The starting design was a 65-residue minibinder of three helices, modelled against a PpiC domain-containing protein from Neisseriaceae. All structures and outcomes here were computed by structure prediction rather than measured.

Target sequence: MKRIHTWLTATMLAVSLPAALALDIKPVDNIVAIVNDDVITRQELDLVTAQMRSQLPNGQNISTADLQQQALAQLIRKDLLVQAAKRANIRLSNADINEAIEQFAVQRNMSVKELIQRIAKEGINENQLRRTMTENLLAQKIEQSEVMGKSQVSDAEIDDAIARAQQEGRQLPPPVTAYSYHVQHILLKNDNDITRKLIEQIAQQARSGASFEQLARQYSQDGSAQNGGDLGWIIDGETVPPFEAAVKSLQPGQISMPVRTQFGWHVIRLVDVRSNDSPQERQRNGMRAVLVQEKREILLQNFLKQLHDQAYINIRPLD

Starting design: MSSAKAELWKLLENGKFSGIDKYYFFQFYLLFILIKDLSPEEQEKAYKEFLEEFKKAKEEYNRGF

Structure prediction before any mutation:
Amino acid sequence: MKRIHTWLTATMLAVSLPAALALDIKPVDNIVAIVNDDVITRQELDLVTAQMRSQLPNGQNISTADLQQQALAQLIRKDLLVQAAKRANIRLSNADINEAIEQFAVQRNMSVKELIQRIAKEGINENQLRRTMTENLLAQKIEQSEVMGKSQVSDAEIDDAIARAQQEGRQLPPPVTAYSYHVQHILLKNDNDITRKLIEQIAQQARSGASFEQLARQYSQDGSAQNGGDLGWIIDGETVPPFEAAVKSLQPGQISMPVRTQFGWHVIRLVDVRSNDSPQERQRNGMRAVLVQEKREILLQNFLKQLHDQAYINIRPLD
Amino acid sequence: MSSAKAELWKLLENGKFSGIDKYYFFQFYLLFILIKDLSPEEQEKAYKEFLEEFKKAKEEYNRGF
């Protein structure tokens, strides 16, 4: 788009030379790549390049051009993943983003307000923080969706991998203990302001020593309410991922912060943890963990390749 | 160099496409902003704590039992 400047320039040459009226044609010069319906701007590329430079270990020399190529590749991959998440109707609420920011701040012993003030001095405003967190979380969720239930490893695959490693003289992976968890929970269905405030109050009462069983009988909307919220002994894969992650972060006797799942809001108590596996089974679990990770990496690489092959990607020469 | 920052860079460098890596790569930058004016010893402690946090999170993400 040209500004309607030509007739104004002719008029200005007759009277004066206001250099401030030099026509700036910026939209084409600011686009470094097109990814389907999205654009990547030079400003975005320069920002990520600078971020990468600041994170380099002391003494490591990587040219600006190499960092720019890495930054551009990262931005393209992010756009592809975010677009895929949106097509799959994956959504994040403001509460999801707030929770991610709060978790980071708490780990650094500061409030969210302090965090935002500190990074603003370095040029990251709150909107940029929230947008980046949103995009990164969407990318994580679409990847999890694409590997969920597809990365299982059979006993035969484990046995073959162990046999091959032994035949080749390779060291086996470190053994891994499998655990079972005795769990209680309180569920409040639906995700609204009333439910969120109530589950926070329940969590605080439980963590302050109120009877978890009585709180479950009084408030829980799950069928386990009449049994004090007791779910019995659970293993990996028997609960949805956010619930499972919260259980694994607890020690026996501990009570979680509120946890959101597709069913609503939970407070979780870990009653006990046990392991019944032999040393041989722990060795097999170690191999299983490696093989699952390898399979997940292949699935993700294939998924991103499909997104890339199906996408319109145009990397603009920058003259 | 075998500093925690160098290990984080190797584990999180651009070219890894796991969503957990991307999420922590941005947090790695935020950490840099927060600690860059601290002493080298304080920075190393902060990077070691973040490295352990990342390793724990990635293990839970990749767990396949």

The binder's second helix formed the middle of the interface, with Tyr23, Phe26, Leu30, Ile33 and Leu34 against a largely hydrophobic surface that included target Phe104, Ile119 and Met133. On the first helix, Trp9 lay against target Met52, Gln55, Leu56 and Pro57. On the third, Glu53 formed a salt bridge with target Arg108. This design was the first parent, and each mutant was made from, and compared with, the parent of the time.

With p.Gln27Asn and p.Phe28Trp, the binder was predicted to bind the target less tightly. Both second-helix positions kept their partners, the shorter amide meeting target Phe104 and the larger ring target Gln55. Binder Tyr23 even gained target Ala100, so the contacts did not explain the decline.

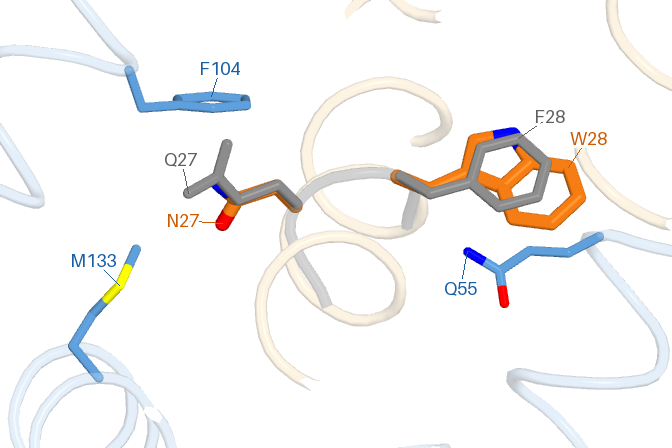
Substitutions p.Gln27Asn and p.Phe28Trp, with old side chains gray, new ones orange, and target Gln55, Phe104 and Met133 blue. Throughout, dashed lines are the polar contacts of just the one model drawn; the text goes by what most predictions agree on, which may be fewer bonds.

Together, p.Tyr29Asn and p.Leu34Met were expected to weaken binding greatly. In the parent's second helix, Tyr29 touched target Gln51 and Ile124, while Leu34 nestled among target Phe104, Met110, Leu115 and Arg118. The mutant could not be placed reliably. Losing either the aromatic ring or leucine's branched shape may have spoiled the fit.

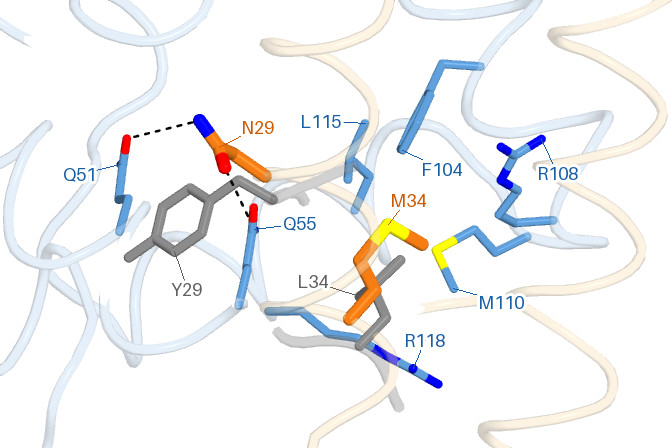
Substitutions p.Tyr29Asn and p.Leu34Met, with target Gln51, Phe104, Met110, Leu115 and Arg118.

Carrying p.Phe25Lys and p.Arg63Tyr, the binder formed a modelled interaction weaker than the parent's. Second-helix Phe25 had rested on target Met52 and Gln55, whereas lysine hydrogen-bonded to target Gln74. On the third helix, tyrosine removed a positive charge near target Lys248 and touched target Ala289. The lost aromatic packing may have outweighed any relief from repulsion.

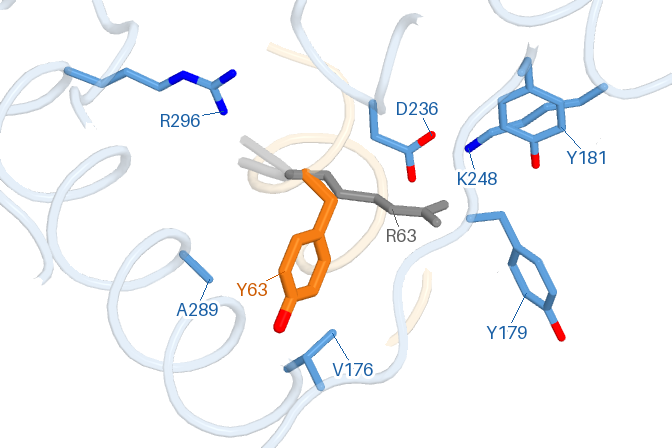
Substitution p.Arg63Tyr, with target Lys248, Ala289 and Arg296.

In the p.Phe17Leu and p.Phe50Glu mutant, predicted recognition of the target was much poorer. Binder loop residue 17 shifted from target Arg77 to Gln74. Third-helix Phe50 had only grazed target Arg108; glutamate formed a salt bridge there, but binder Glu53 lost its own. The new ion pair therefore seemed to replace an existing one rather than add to it.

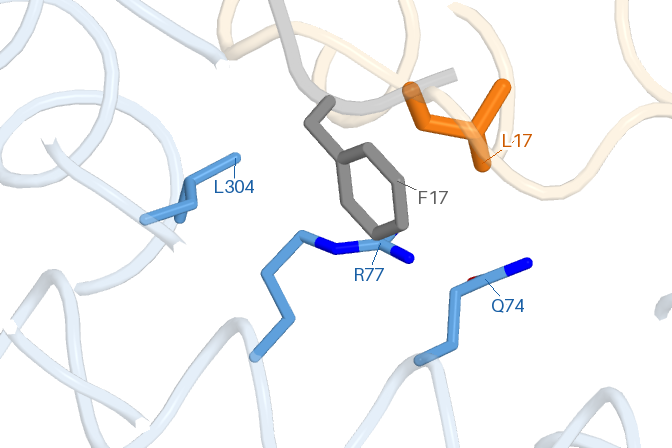
Substitution p.Phe17Leu, with target Gln74, Arg77 and Leu304.

With p.Ile33Gln and p.Asn62Tyr, the binder was predicted to bind far less tightly. Binder Ile33 had packed against target Ile119 and Glu122, and third-helix Asn62 had met target Gln293 and Arg296. No dependable arrangement emerged for the mutant. A polar amide plausibly suited target Ile119 poorly, although the bulky tyrosine could also have contributed.

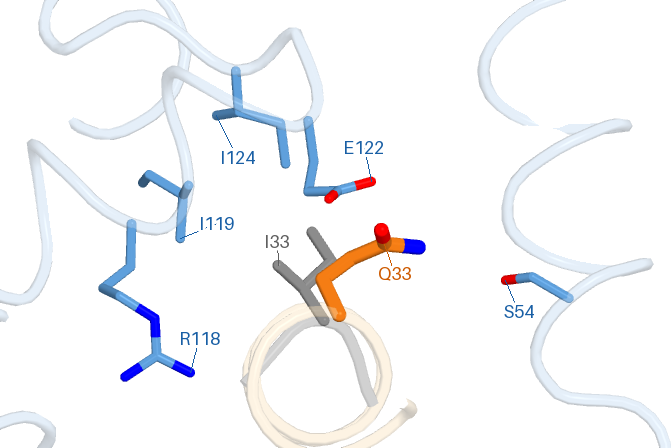
Substitution p.Ile33Gln, laid onto the parent's pose, with target Ile119, Glu122 and Ile124.

The pair p.Gly19Ala and p.Lys22Gln was expected to improve binding. Early in the second helix, Gly19 had offered only a backbone hydrogen bond to target Glu143. Alanine kept it and added packing against target Ala139, Gln140 and Glu143. Binder Lys22 had scarcely reached target Leu81 and Asn136, whereas glutamine settled against target Gln74. The added methyl may have filled space and steadied the helix, but neither substitution was tested alone. This mutant became the parent.

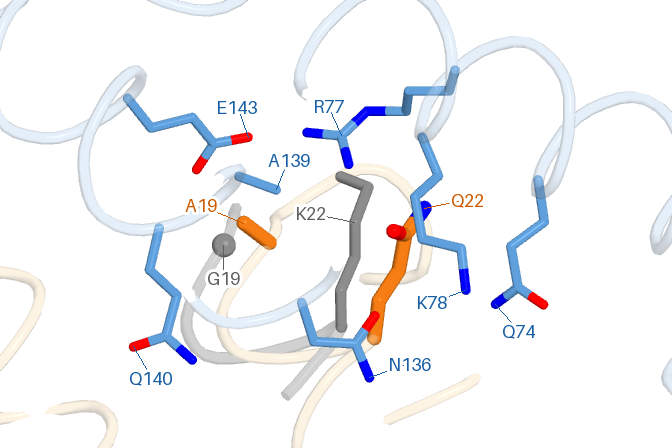
Substitutions p.Gly19Ala and p.Lys22Gln, with target Gln74, Ala139, Gln140 and Glu143.

Carrying p.Tyr23Trp and p.Ile33Lys, the binder formed a computed interaction weaker than its new parent's. Tryptophan kept most of the tyrosine's partners, trading target Leu137 for Ala100. Lysine still touched target Glu122, but both it and binder Leu30 were now out of contact with target Ile119. A complementary charge was apparently a poor exchange for hydrophobic packing.

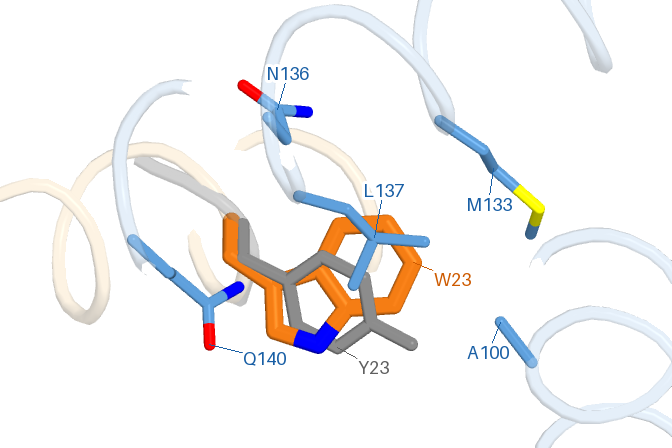
Substitution p.Tyr23Trp, with target Ala100, Met133, Asn136, Leu137 and Gln140.

Combining p.Ala19Pro and p.Phe32Trp was expected to strengthen binding. Proline, which has no backbone amide hydrogen, lost the hydrogen bond to target Glu143 but kept alanine's packing partners. Its rigid ring may have suited the start of the helix. Further along, tryptophan lay on target Ser54 as phenylalanine had. Elsewhere, binder Phe17 gained target Gln74 and binder Tyr61 gained target Glu143, though other contacts lapsed. The credit could not be divided, and both substitutions passed into the new parent.

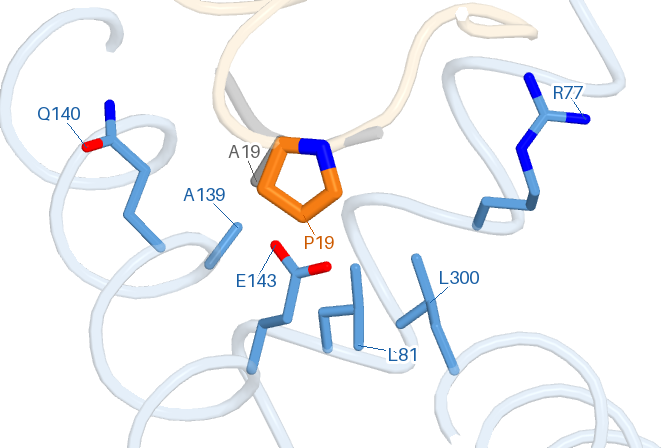
Substitution p.Ala19Pro, with target Ala139, Gln140 and Glu143.

In the p.Met1Ser and p.Trp9Tyr mutant, predicted recognition was poorer. The binder's terminal methionine had touched target Asn58, while serine found no lasting partner. Tyrosine retained target Leu56 and Pro57 but lost Met52 and Gln55, suggesting that the smaller ring could not span the patch.

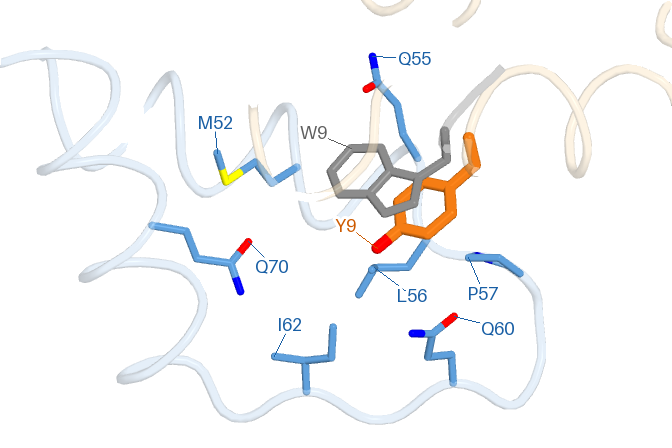
Substitution p.Trp9Tyr, with target Met52, Gln55, Leu56 and Pro57.

With p.Trp9Tyr and p.Phe65Glu, the modelled binder appeared to bind less tightly. This time tyrosine kept target Gln55, but again missed Met52. At the binder's other end, Phe65 had lain against target Glu143, Gln144, Val147 and Arg296. Glutamate held none of them, perhaps because its charge was ill suited to a site containing a valine and another glutamate.

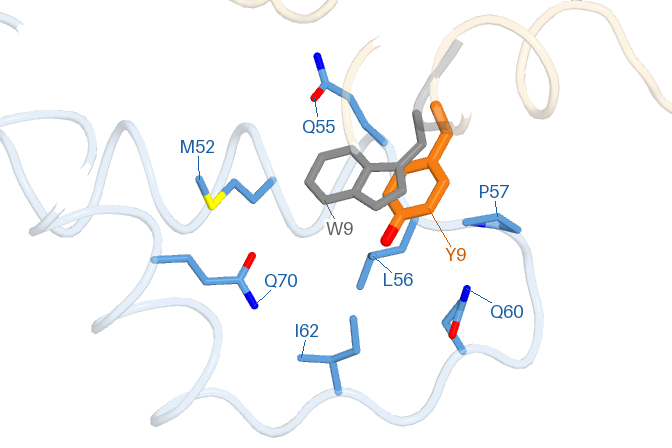
Substitution p.Trp9Tyr, shown among target Met52, Gln55, Leu56 and Pro57.

Pairing p.Trp9Tyr with p.Leu31His was expected to weaken binding. Second-helix Leu31 had only brushed target Phe104 and Arg108, and histidine gained a hydrogen bond to that arginine. However, tyrosine again lost target Met52, and binder Ala6 lost target Pro57. The same decline with different companion substitutions pointed to p.Trp9Tyr as the likely cause, without isolating it.

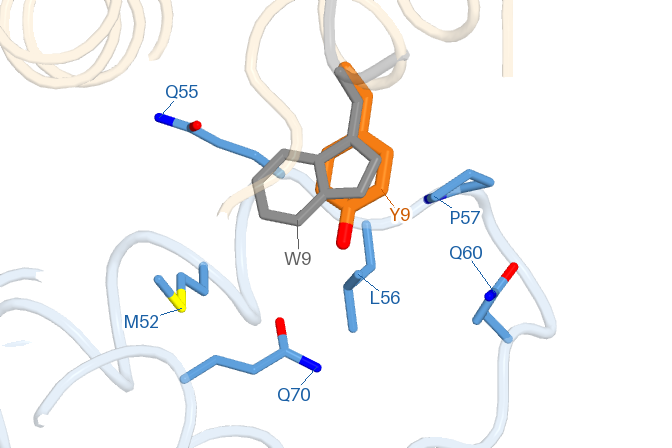
Substitution p.Trp9Tyr, with target Met52, Gln55, Pro57 and Gln70.

In the p.Leu30Ala and p.Ile33Val mutant, computed recognition was far poorer. The parent's Leu30 had bridged target Phe104 and Ile119, with its Ile33 meeting target Ile119 from the next helical turn. The mutant's position on the target was uncertain. Both replacements were nonpolar but smaller, suggesting that this surface needed volume as well as hydrophobicity.

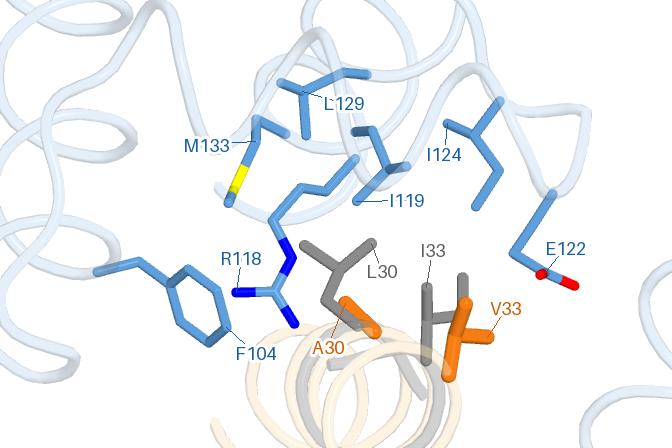
Substitutions p.Leu30Ala and p.Ile33Val, laid onto the parent's pose, with target Phe104, Ile119 and Glu122.

With p.Ser18Tyr and p.Leu30Gln, the binder was predicted to bind much less tightly. Binder loop residue Ser18 had made only glancing contact with target Arg296 and Leu300, and the mutant gave no trustworthy complex for comparison. An amide between target Phe104 and Ile119 was probably costly to bury, though crowding by tyrosine remained possible.

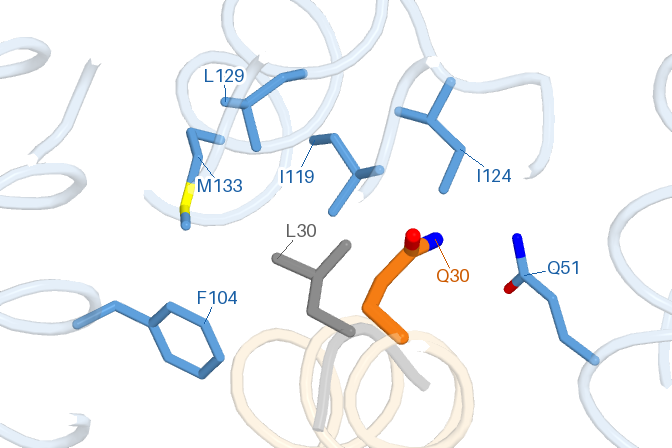
Substitution p.Leu30Gln, laid onto the parent's pose, with target Phe104, Ile119 and Met133.

The substitutions p.Phe28Met and p.Phe50Tyr were expected to leave binding about as it was. Methionine preserved the contact with target Gln55, and tyrosine leaned more fully on target Arg108 than phenylalanine had. These conservative changes seemed tolerated, but were not carried forward.

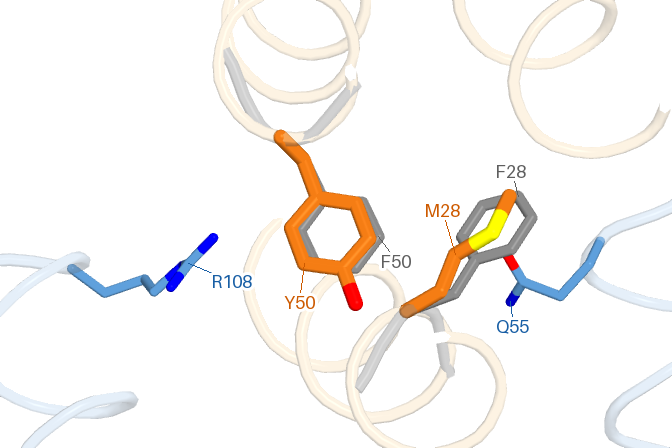
Substitutions p.Phe28Met and p.Phe50Tyr, with target Gln55 and Arg108.

Carrying p.Tyr23Leu and p.Leu31Ile, the binder formed a predicted interaction weaker than the parent's. Leucine at 23 retained target Met133 and Asn136 but lost Leu137, and binder Trp9 slipped off target Met52. Isoleucine's closer contact with target Phe104 and Arg108 apparently did not compensate.

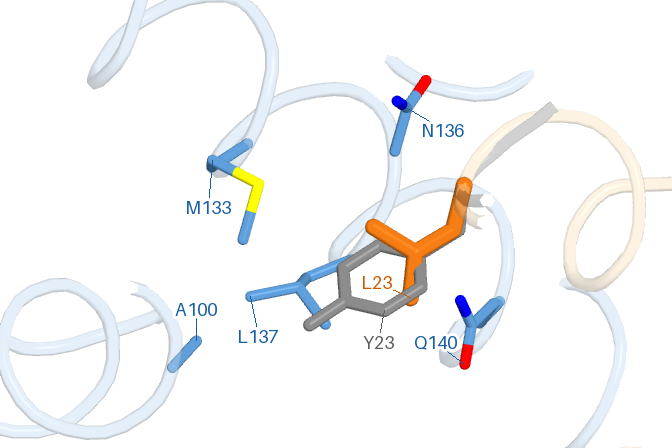
Substitution p.Tyr23Leu, with target Met133, Asn136 and Leu137.

The best design overall carried p.Gly19Pro, p.Lys22Gln and p.Phe32Trp relative to the start, and was predicted to bind better, with a confidently modelled interface.

Final design: MSSAKAELWKLLENGKFSPIDQYYFFQFYLLWILIKDLSPEEQEKAYKEFLEEFKKAKEEYNRGF

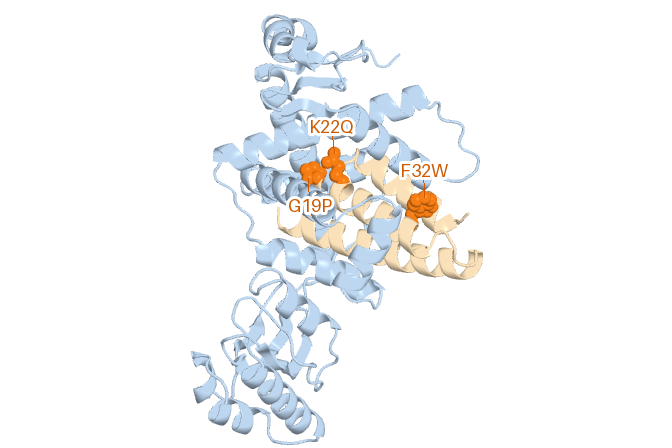
The final complex, with the target pale blue, the binder pale orange and side chains that differ from the start as orange spheres.

For this target, the predictions favored a second helix with full-sized hydrophobic side chains, Leu30 and Ile33, against the surface around target Phe104 and Ile119. They also favored keeping binder Phe25, Tyr29 and Leu34, along with binder Tyr23 to reach target Leu137, binder Trp9 to reach target Met52, and binder Phe65 beside target Val147. Gains came with a compact nonpolar residue at binder position 19, accompanied by glutamine at 22 and then tryptophan at 32. Because substitutions came in pairs, these preferences remained inferences. The predictions disfavored shrinking the hydrophobic anchors or making them polar, even when a mutant gained a hydrogen bond in return.